Client: The target is glucosamine-6-phosphate isomerase from Salarias fasciatus.

Target sequence: MRLVILDDYELASEWAAKYIRNRIIQFQPTAERYFTLGLPTGSTPYGCYLKLIEFYRRGELSFKYVKTFNMDEYVGLPRAHPESYHSYMWNNFFKHIDIDPANAHILDGNAENLEAECEAYEQKIADAGGIQLFVGGIGPDGHIAFNEPGSSLVSRTRVKTLAKDTIVANARFFGNDLSKVPTMALTVGVGTVMDAKEVLILITGAHKAFALYKAIEEGVNHMWTVSAFQQHPRTIFICDEDATLELRVKTVKYFKGLMHVHNKLVEPLLSIKDL

Starting binder: MEEEIRKILKKMNREELKELRRIVNGAFLIAWDYKLLGGKDFKKFMEFFKVFTKVVAELIEEQ

Co-folded model of the target and the binder:
Amino acid sequence: MRLVILDDYELASEWAAKYIRNRIIQFQPTAERYFTLGLPTGSTPYGCYLKLIEFYRRGELSFKYVKTFNMDEYVGLPRAHPESYHSYMWNNFFKHIDIDPANAHILDGNAENLEAECEAYEQKIADAGGIQLFVGGIGPDGHIAFNEPGSSLVSRTRVKTLAKDTIVANARFFGNDLSKVPTMALTVGVGTVMDAKEVLILITGAHKAFALYKAIEEGVNHMWTVSAFQQHPRTIFICDEDATLELRVKTVKYFKGLMHVHNKLVEPLLSIKDL
Amino acid sequence: MEEEIRKILKKMNREELKELRRIVNGAFLIAWDYKLLGGKDFKKFMEFFKVFTKVVAELIEEQ
Repeated sequence: MRLVILDDYELASEWAAKYIRNRIIQFQPTAERYFTLGLPTGSTPYGCYLKLIEFYRRGELSFKYVKTFNMDEYVGLPRAHPESYHSYMWNNFFKHIDIDPANAHILDGNAENLEAECEAYEQKIADAGGIQLFVGGIGPDGHIAFNEPGSSLVSRTRVKTLAKDTIVANARFFGNDLSKVPTMALTVGVGTVMDAKEVLILITGAHKAFALYKAIEEGVNHMWTVSAFQQHPRTIFICDEDATLELRVKTVKYFKGLMHVHNKLVEPLLSIKDL
Repeated sequence: MEEEIRKILKKMNREELKELRRIVNGAFLIAWDYKLLGGKDFKKFMEFFKVFTKVVAELIEEQ
């Protein structure tokens, strides 16, 4: 496990975007061999998506032979609804790049049989050859996707009931009418993300600091589902300085020291220089 | 909106722009993650945030 500590959200986003770009380029995708990329929504990846769009517009990166698989989607929310994760991805990423729409996969929260949709999603991932790089963020409670506290660390793609606090918090995006707020979501499981060749988790902001502490300084714990990735052989955590506020100083110094060695000797193309 | 923001921000140096961006990014993360703004106000904030982020990046690049 690597922890990459950047000065702020902007630099963390840029480092993540450069890593994604370099992994796609190094893979050399073609019409016969697609690069498979797992993707999140929310505030955390937003800056990363802006940088990826920038790389595309500069001619540095193409998504023509990339397949994407998003982590989650609300049940029963129209696809075009402003609060759908489908709308998030199209408005903030997919419509700005050259990905083939047929290769941008998002769980269908309006499927007639939700369990069959989840099984089909897992099969689509397997048929694509598995995920090469799964990008994620976490909530302040250390959850990844909708794998909230208490979720199985070997869970697969499934239907999840949303926590009451999540439903209440969401109400202000549905006219403060709780009856219109989604109560369920389709989500990849912790096990689904663990199957990826590489995992890249962004953790930014001071409100994530306790979750980062739980993720890396304490043991694997299903009340902090992100902690499962301590067991993944190729996981990178990327954070800003604000997210380190609950880490021991010795831990911060240790990983900053390792980052210097990695940037000089192991992955010079992944180094964030001149920023 | 964009030209007004650019007019204000072009008076700032590289370090002042980076500091302001850090503060605005912090507000963005908290407002999103804790759902602090209602849907209408959040839309207005996101319109501002997109333009602000673009202009700051361009001004830093020019310096």

Consultant: All the structures and effects on binding that I describe are computed predictions, not laboratory measurements.

Client: Binder W32 rests against target G42, S43 and Y88, and binder G39 shares a backbone hydrogen bond with target R172. Would a W32→Y, G39→P mutant be predicted to bind better or worse than the start?

Consultant: Better, so it becomes the parent for further substitutions. Y32 keeps target G42 and S43, while P39 trades the hydrogen bond for contact with target F173, which binder F42 leaves. Binder R21 gains a salt bridge to target D8. Proline may steady the beginning of helix 3, but either substitution could be responsible.

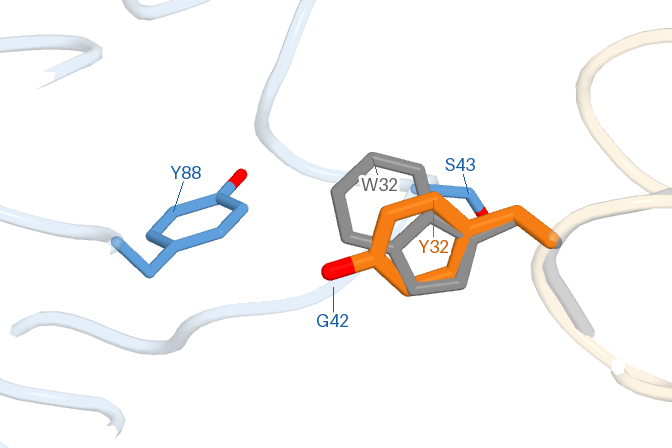
Binder W32→Y near target G42, S43 and Y88, with the old side chain gray, the new one orange and target residues blue. Only one of the repeated predictions is pictured each time, with dashes for its possible hydrogen bonds; a bond that most other predictions lack is treated as absent in the text.

Client: Binder loop residue K35 touches target N170, R172 and F173, and binder M46 lies against target Y46. True or false: K35→Y with M46→Y strengthens predicted binding.

Consultant: False; predicted binding gets far weaker, and the parent stays. The mutant cannot be placed reliably on the target, so there are no new contacts to interpret. The two rings may crowd the interface.

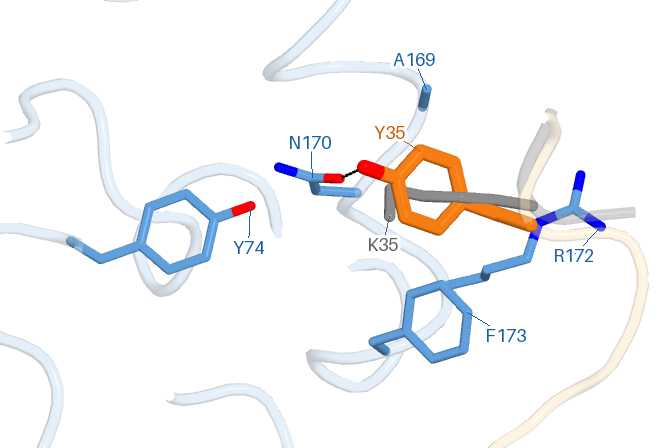
Binder K35→Y beside target A169, N170, R172 and F173.

Client: Binder N25, in helix 2, meets target Y9, and binder T53, in helix 3, grazes target E10. Should I expect N25→S with T53→L to boost binding?

Consultant: Yes, a boost is predicted, and both are carried forward. S25 still meets target Y9, and L53 brushes target E10 and L50. Binder F49 replaces binder F28 against Y9, and binder K50 reaches L50. A smaller residue on one helix and a more hydrophobic one on the other may let the pair settle more snugly.

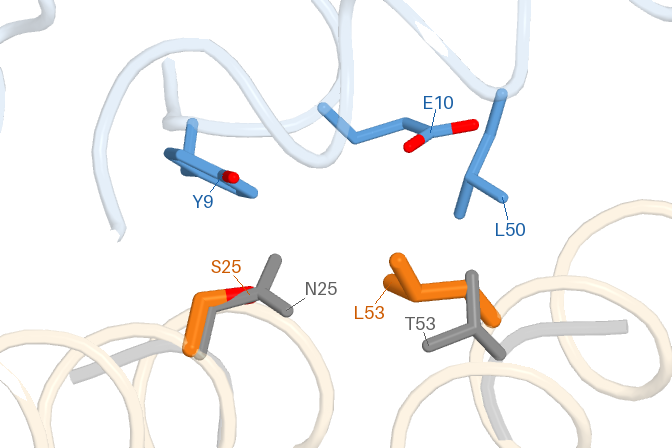
Binder N25→S and T53→L with target Y9, E10 and L50.

Client: In binder helix 3, M46 contacts target Y46, while A57 and E61 have no lasting partner. What do M46→Q, A57→S and E61→K do to predicted binding?

Consultant: They strengthen it, making this the new parent. Q46 stays against target Y46 and adds a hydrogen bond to target N92. S57 hydrogen-bonds to target E10, and K61 just reaches target E14. The new bonds probably help, as may a positive charge near those glutamates, though their shares cannot be separated.

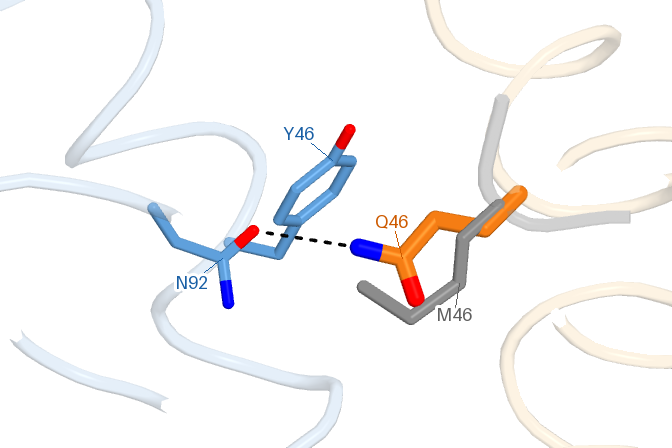
Binder M46→Q with target Y46 and N92.

Client: Binder K10, in helix 1, has no stable target contact, and binder I30 leans on target H207. Does K10→S with I30→E weaken binding in the predictions?

Consultant: No, it looks unaffected, and the parent is kept. S10 stays out of contact, E30 still leans on H207, and binder R22 adds packing against target D242. Glutamate's carbon stem can apparently stand in for isoleucine here.

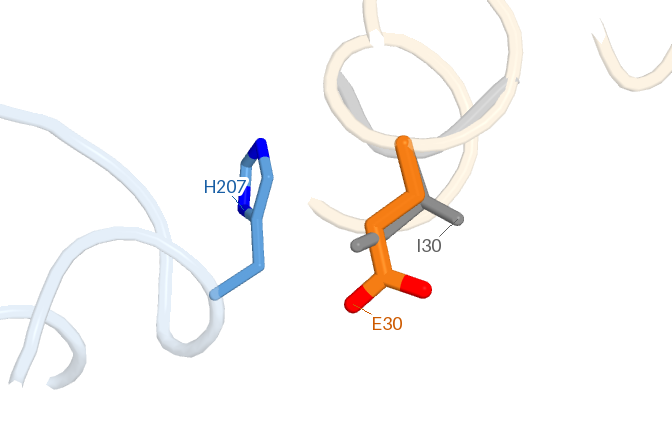
Binder I30→E next to target H207.

Client: Binder L29 sits among target Y9, S43 and T204, and binder K50 touches target L50. Does L29→Q with K50→A make the modelled binder less effective?

Consultant: No; it is predicted to be about equally effective, and neither is adopted. Q29 keeps those neighbors and hydrogen-bonds to target T204, while A50 still touches L50. The new bond may only repay the cost of taking a polar amide out of water.

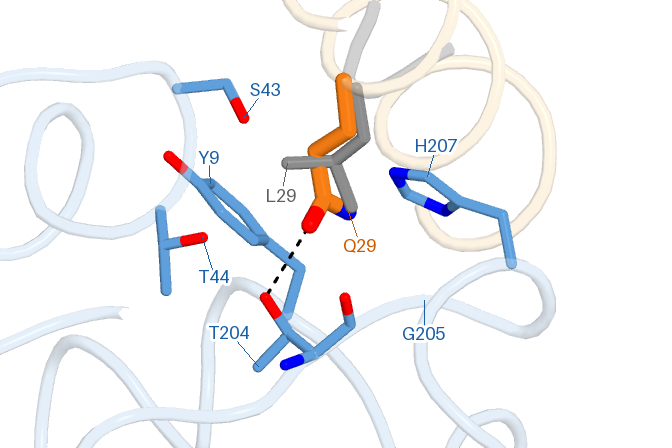
Binder L29→Q among target Y9, S43 and T204.

Client: Binder Q46 bonds to target N92, binder F49 lies against target Y9 and Y46, and binder S57 bonds to target E10. Would a Q46→K, F49→M, S57→T mutant be expected to bind better or worse?

Consultant: Worse than the parent, which stays. Binder K46 still meets target Y46 but lacks the N92 bond, M49 has no steady contact, and T57 only skims E10. Binder F28 and Y32 also lose some packing. Losing an aromatic contact along with the hydrogen bonds plausibly explains the decline, without singling out one substitution.

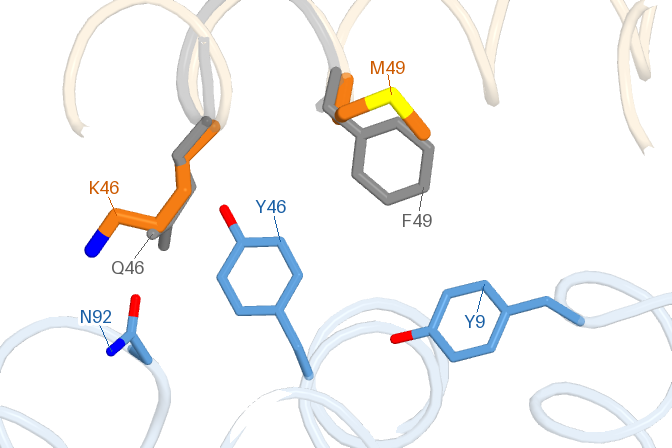
Binder Q46→K and F49→M with target Y9, Y46 and N92.

Client: Along binder helix 2, S25 touches target Y9, L29 touches target Y9, S43 and T204, and Y32 touches target G42, S43 and Y88. True or false: S25→N, L29→I and Y32→M together strengthen predicted binding.

Consultant: False; it gets much weaker, so they are dropped. No dependable bound arrangement emerges. Asparagine at 25 was compatible with docking earlier, so I suspect the branched isoleucine, the lost ring at 32, or the combination.

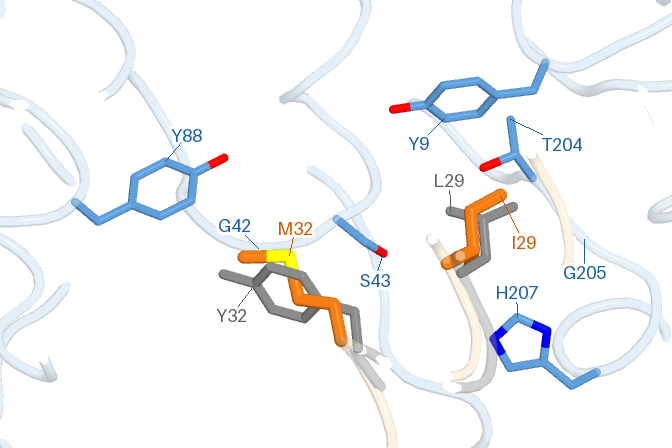
Binder L29→I and Y32→M with target Y9, G42, S43, Y88 and T204.

Client: Binder R21 forms a salt bridge with target D8 and rests on target E10, while binder L37 brushes target R172 and F173. Should I expect R21→A with L37→G to boost binding?

Consultant: No, expect a steep decline; the parent stands. A21 loses touch with the target. G37 keeps its faint contacts, but binder Y34, K35 and L36 lose their links to target P140, N170 and R172, respectively. Binder K61 also comes near the like-charged target R58. Both the missing salt bridge and a floppier loop could contribute.

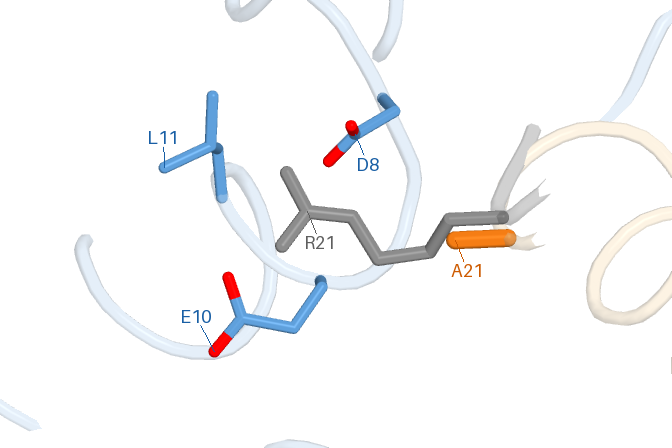
Binder R21→A near target D8, E10 and L11.

Client: Binder R14 has no regular target partner, and binder L29 contacts target Y9, S43 and T204. What does R14→K with L29→Q do to computed binding?

Consultant: Nothing notable; it holds steady, and the parent is unchanged. K14 finds no partner either, and Q29 again bonds to target T204. An extra hydrogen bond need not make a better design.

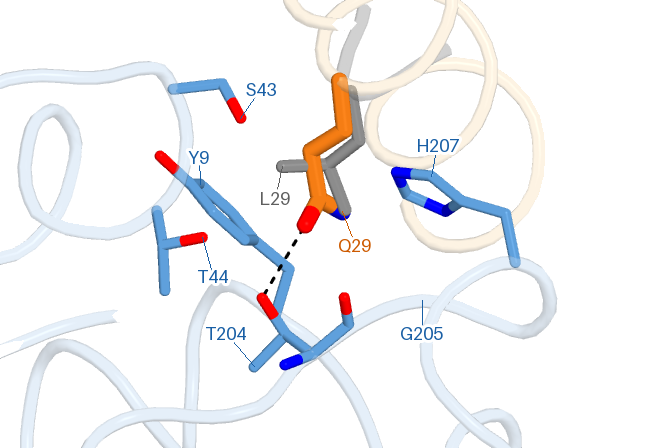
Binder L29→Q with target Y9, S43, T204 and G205.

Client: Binder M12, in a loop, makes no consistent target contact. Does M12→F weaken predicted binding when paired with the same L29→Q beside target T204?

Consultant: No, it looks unaffected, so the parent remains. F12 stays off the target and Q29 bonds to T204, while binder S57 loses its bond to target E10. That bond may be dispensable, or its loss may be offset.

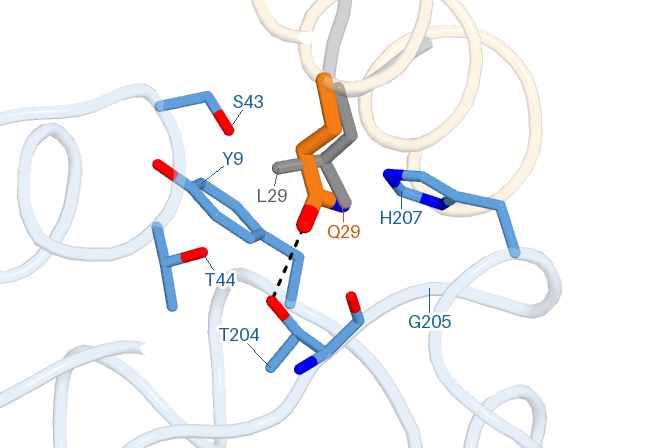
Binder L29→Q surrounded by target Y9, S43, T44 and T204.

Client: Binder R21 pairs with target D8, and binder P39 sits on target F173. Does R21→E with P39→Y render the modelled binder less effective?

Consultant: Yes, far less effective by prediction, and both are discarded. E21 puts a negative charge beside target D8, despite bonding to the backbone of target E10. Y39 touches target P82 and F173, while binder R22 and S57 lose their links to D8 and E10. Both mutants lacking R21 fare badly, which suggests this acidic patch wants a positive partner, although neither isolates the effect.

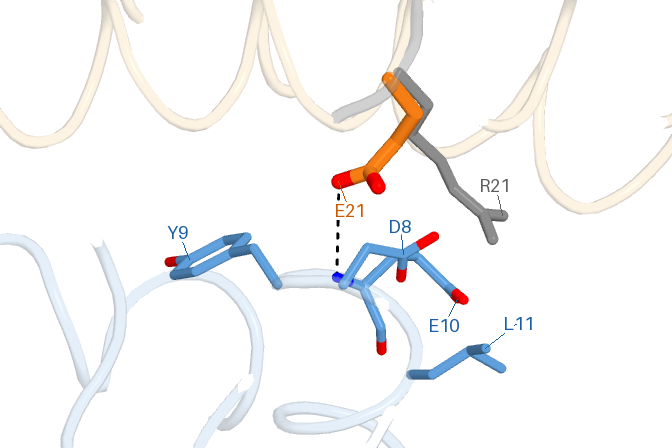
Binder R21→E facing target D8, Y9, E10 and L11.

Client: Binder R22 touches target D8 and forms a salt bridge with target D242. Binder S25 meets target Y9, and binder Y32 covers target G42, S43 and Y88. Would an R22→K, S25→A, Y32→S mutant be predicted to bind better or worse?

Consultant: Neither; about the same, so the parent is retained. K22 keeps D8 but loses the salt bridge, and A25 keeps Y9. S32 swaps the ring's packing for a hydrogen bond to target S43, as binder D33 loses its own bond there. Neither that salt bridge nor a ring at 32 seems essential, though gains and losses could be cancelling.

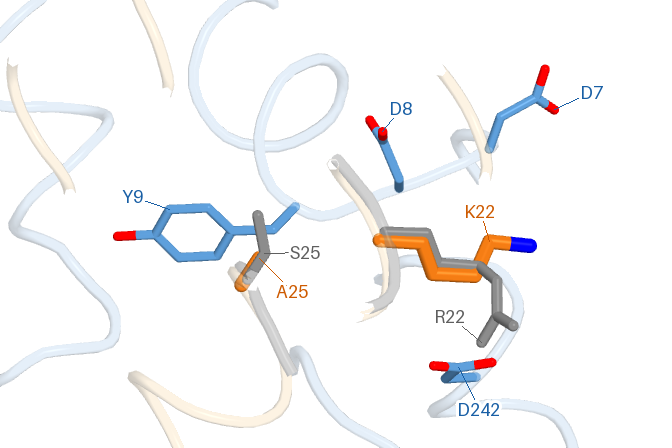
Binder R22→K and S25→A with target D7, D8, Y9 and D242.

Client: Binder D33 hydrogen-bonds to target S43 and H207 and pairs with the charge of target K208. The backbone of binder L36 bonds to target R172. That suggests a question about side chains in this region, beginning with binder K35, on target N170, R172 and F173, alongside binder P39, on target F173, and binder S25, on target Y9. True or false: S25→L, K35→M and P39→L together strengthen predicted binding.

Consultant: False; it falls sharply, and the parent stays. The mutant has no trustworthy placement, so contacts cannot explain this. Leucine may be too large at 25, or the loop region may depend on its lysine and proline.

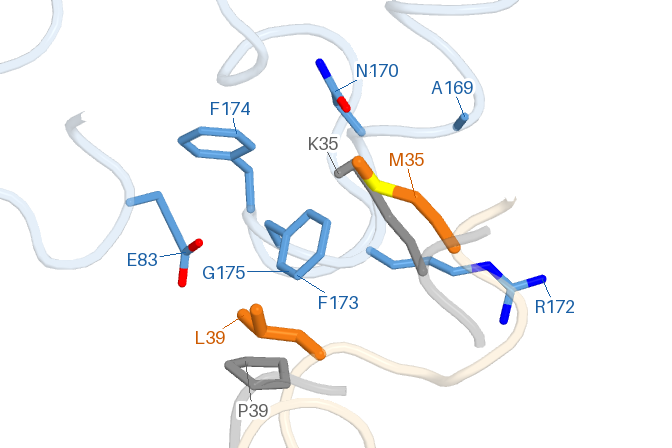
Binder K35→M and P39→L near target N170, R172 and F173.

Client: Given binder D33's links to target S43, H207 and K208, and binder L36's to target R172, should I expect D33→S with L36→A to boost binding?

Consultant: No, expect a large decline; neither is kept. S33 retains only a hydrogen bond to H207, whereas A36 preserves the backbone bond to R172. This points toward the aspartate, whose carboxylate can both accept hydrogen bonds and balance the target lysine's charge.

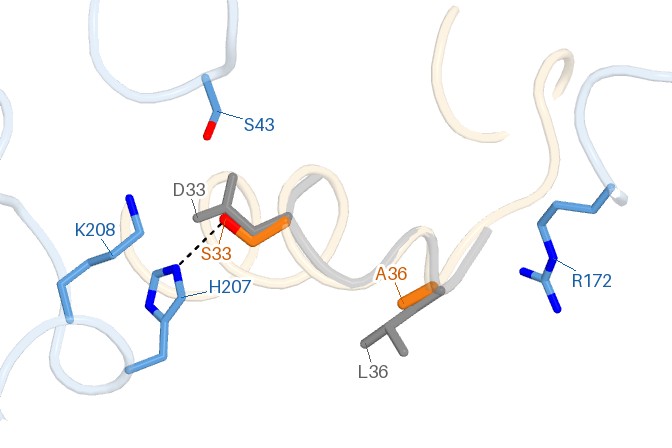
Binder D33→S and L36→A with target S43, R172, H207 and K208.

Client: Binder K18 grazes target D8, binder L37 grazes target R172 and F173, and binder D33 holds that same polar cluster. What do K18→Y, D33→H and L37→F do to predicted binding?

Consultant: They weaken it greatly, leaving the parent in place. Y18 and F37 keep the same glancing contacts. H33 lies against target P140 and H207 without the hydrogen bonds or salt bridge, and binder Y34 loses P140. Removing the carboxylate is again the likeliest cause.

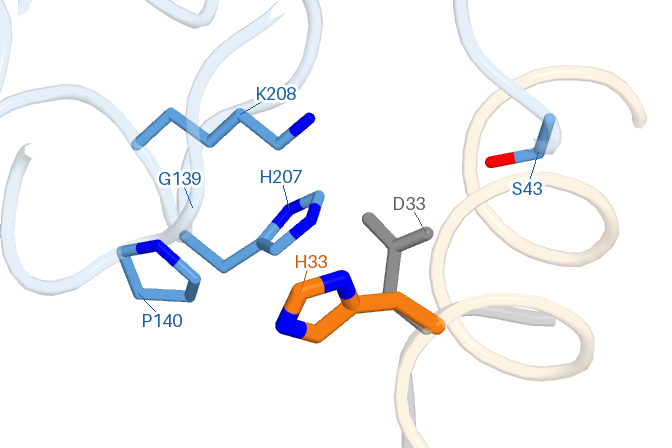
Binder D33→H among target S43, P140, H207 and K208.

Client: Binder F28 rests on target S43 and Y46, and binder Y34 on target P140 and H207. Does F28→M with Y34→F weaken modelled binding?

Consultant: Yes, it does, and the pair is set aside. M28 touches target Y9 and S43 but leaves Y46, and binder Q46 loses its bond to target N92. F34 keeps its neighbors, so the lost ring at 28 is the stronger suspect.

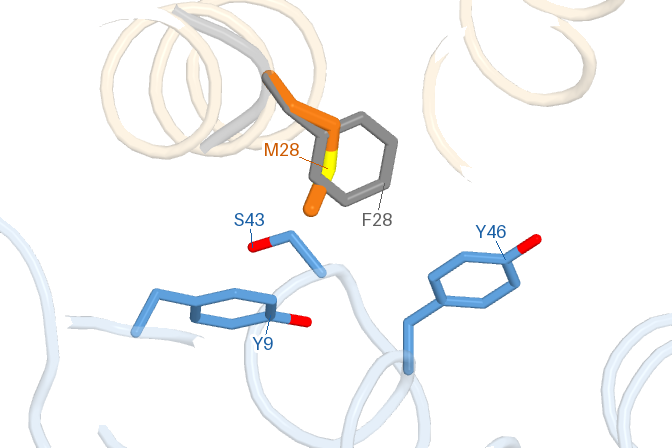
Binder F28→M with target Y9, S43 and Y46.

Client: Binder K35 lies along target N170 and F173, its backbone bonded to target R172, and binder K50 touches target L50. Does K35→Y with K50→V make the binder less effective in the predictions?

Consultant: Yes, less effective, so neither is taken up. Y35 keeps those contacts, adding target A169 and a hydrogen bond to N170, while V50 touches target Y46 and L50. However, binder F28, Y32 and Q46 lose their links to target S43, Y88 and N92, respectively. The local gains may shift the binder out of its fit elsewhere.

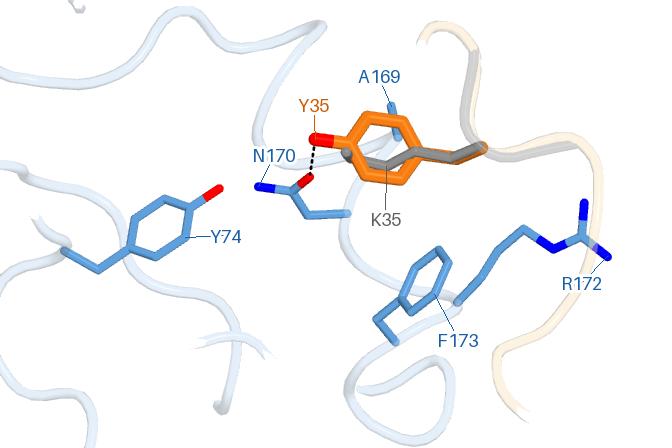
Binder K35→Y alongside target Y74, A169, N170, R172 and F173.

Client: Which design comes out best overall?

Consultant: The parent carrying N25→S, W32→Y, G39→P, M46→Q, T53→L, A57→S and E61→K. It is predicted to bind far better than the start, with a confidently modelled interface.

Its sequence is: MEEEIRKILKKMNREELKELRRIVSGAFLIAYDYKLLGPKDFKKFQEFFKVFLKVVSELIKEQ

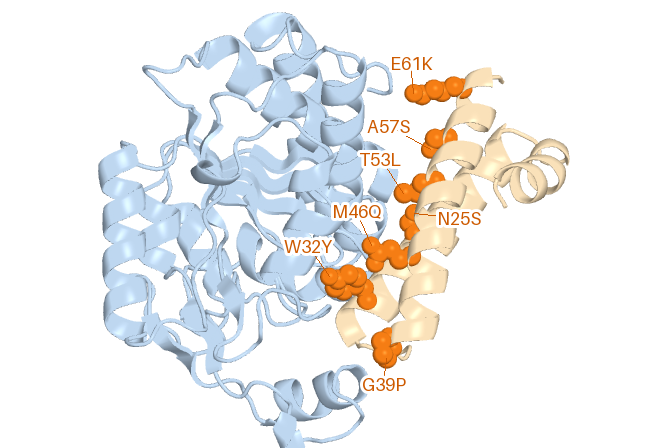
The whole final complex, with the target pale blue, the binder pale orange and side chains that differ from the start as orange spheres.

Client: What does this target want from a binder?

Consultant: The predictions favor matched charges on binder helix 2: arginine at 21 facing target D8, and aspartate at 33 facing target S43, H207 and K208. They also favor aromatic binder residues at 28 and 49 around target Y9 and Y46, and a small one at 25. Near target F173, they favor keeping binder K35, L37 and P39. Along helix 3, binder Q46 and S57 offer polar partners to target N92 and E10.

The binder appears to tolerate glutamine at 29, glutamate at 30 and serine at 32, without predicted gain. The predictions argue against removing the charges at 21 and 33, replacing the rings at 28 and 49 with methionine, or putting tyrosine or methionine at 35. Since every mutant combines substitutions, each of these preferences remains an inference.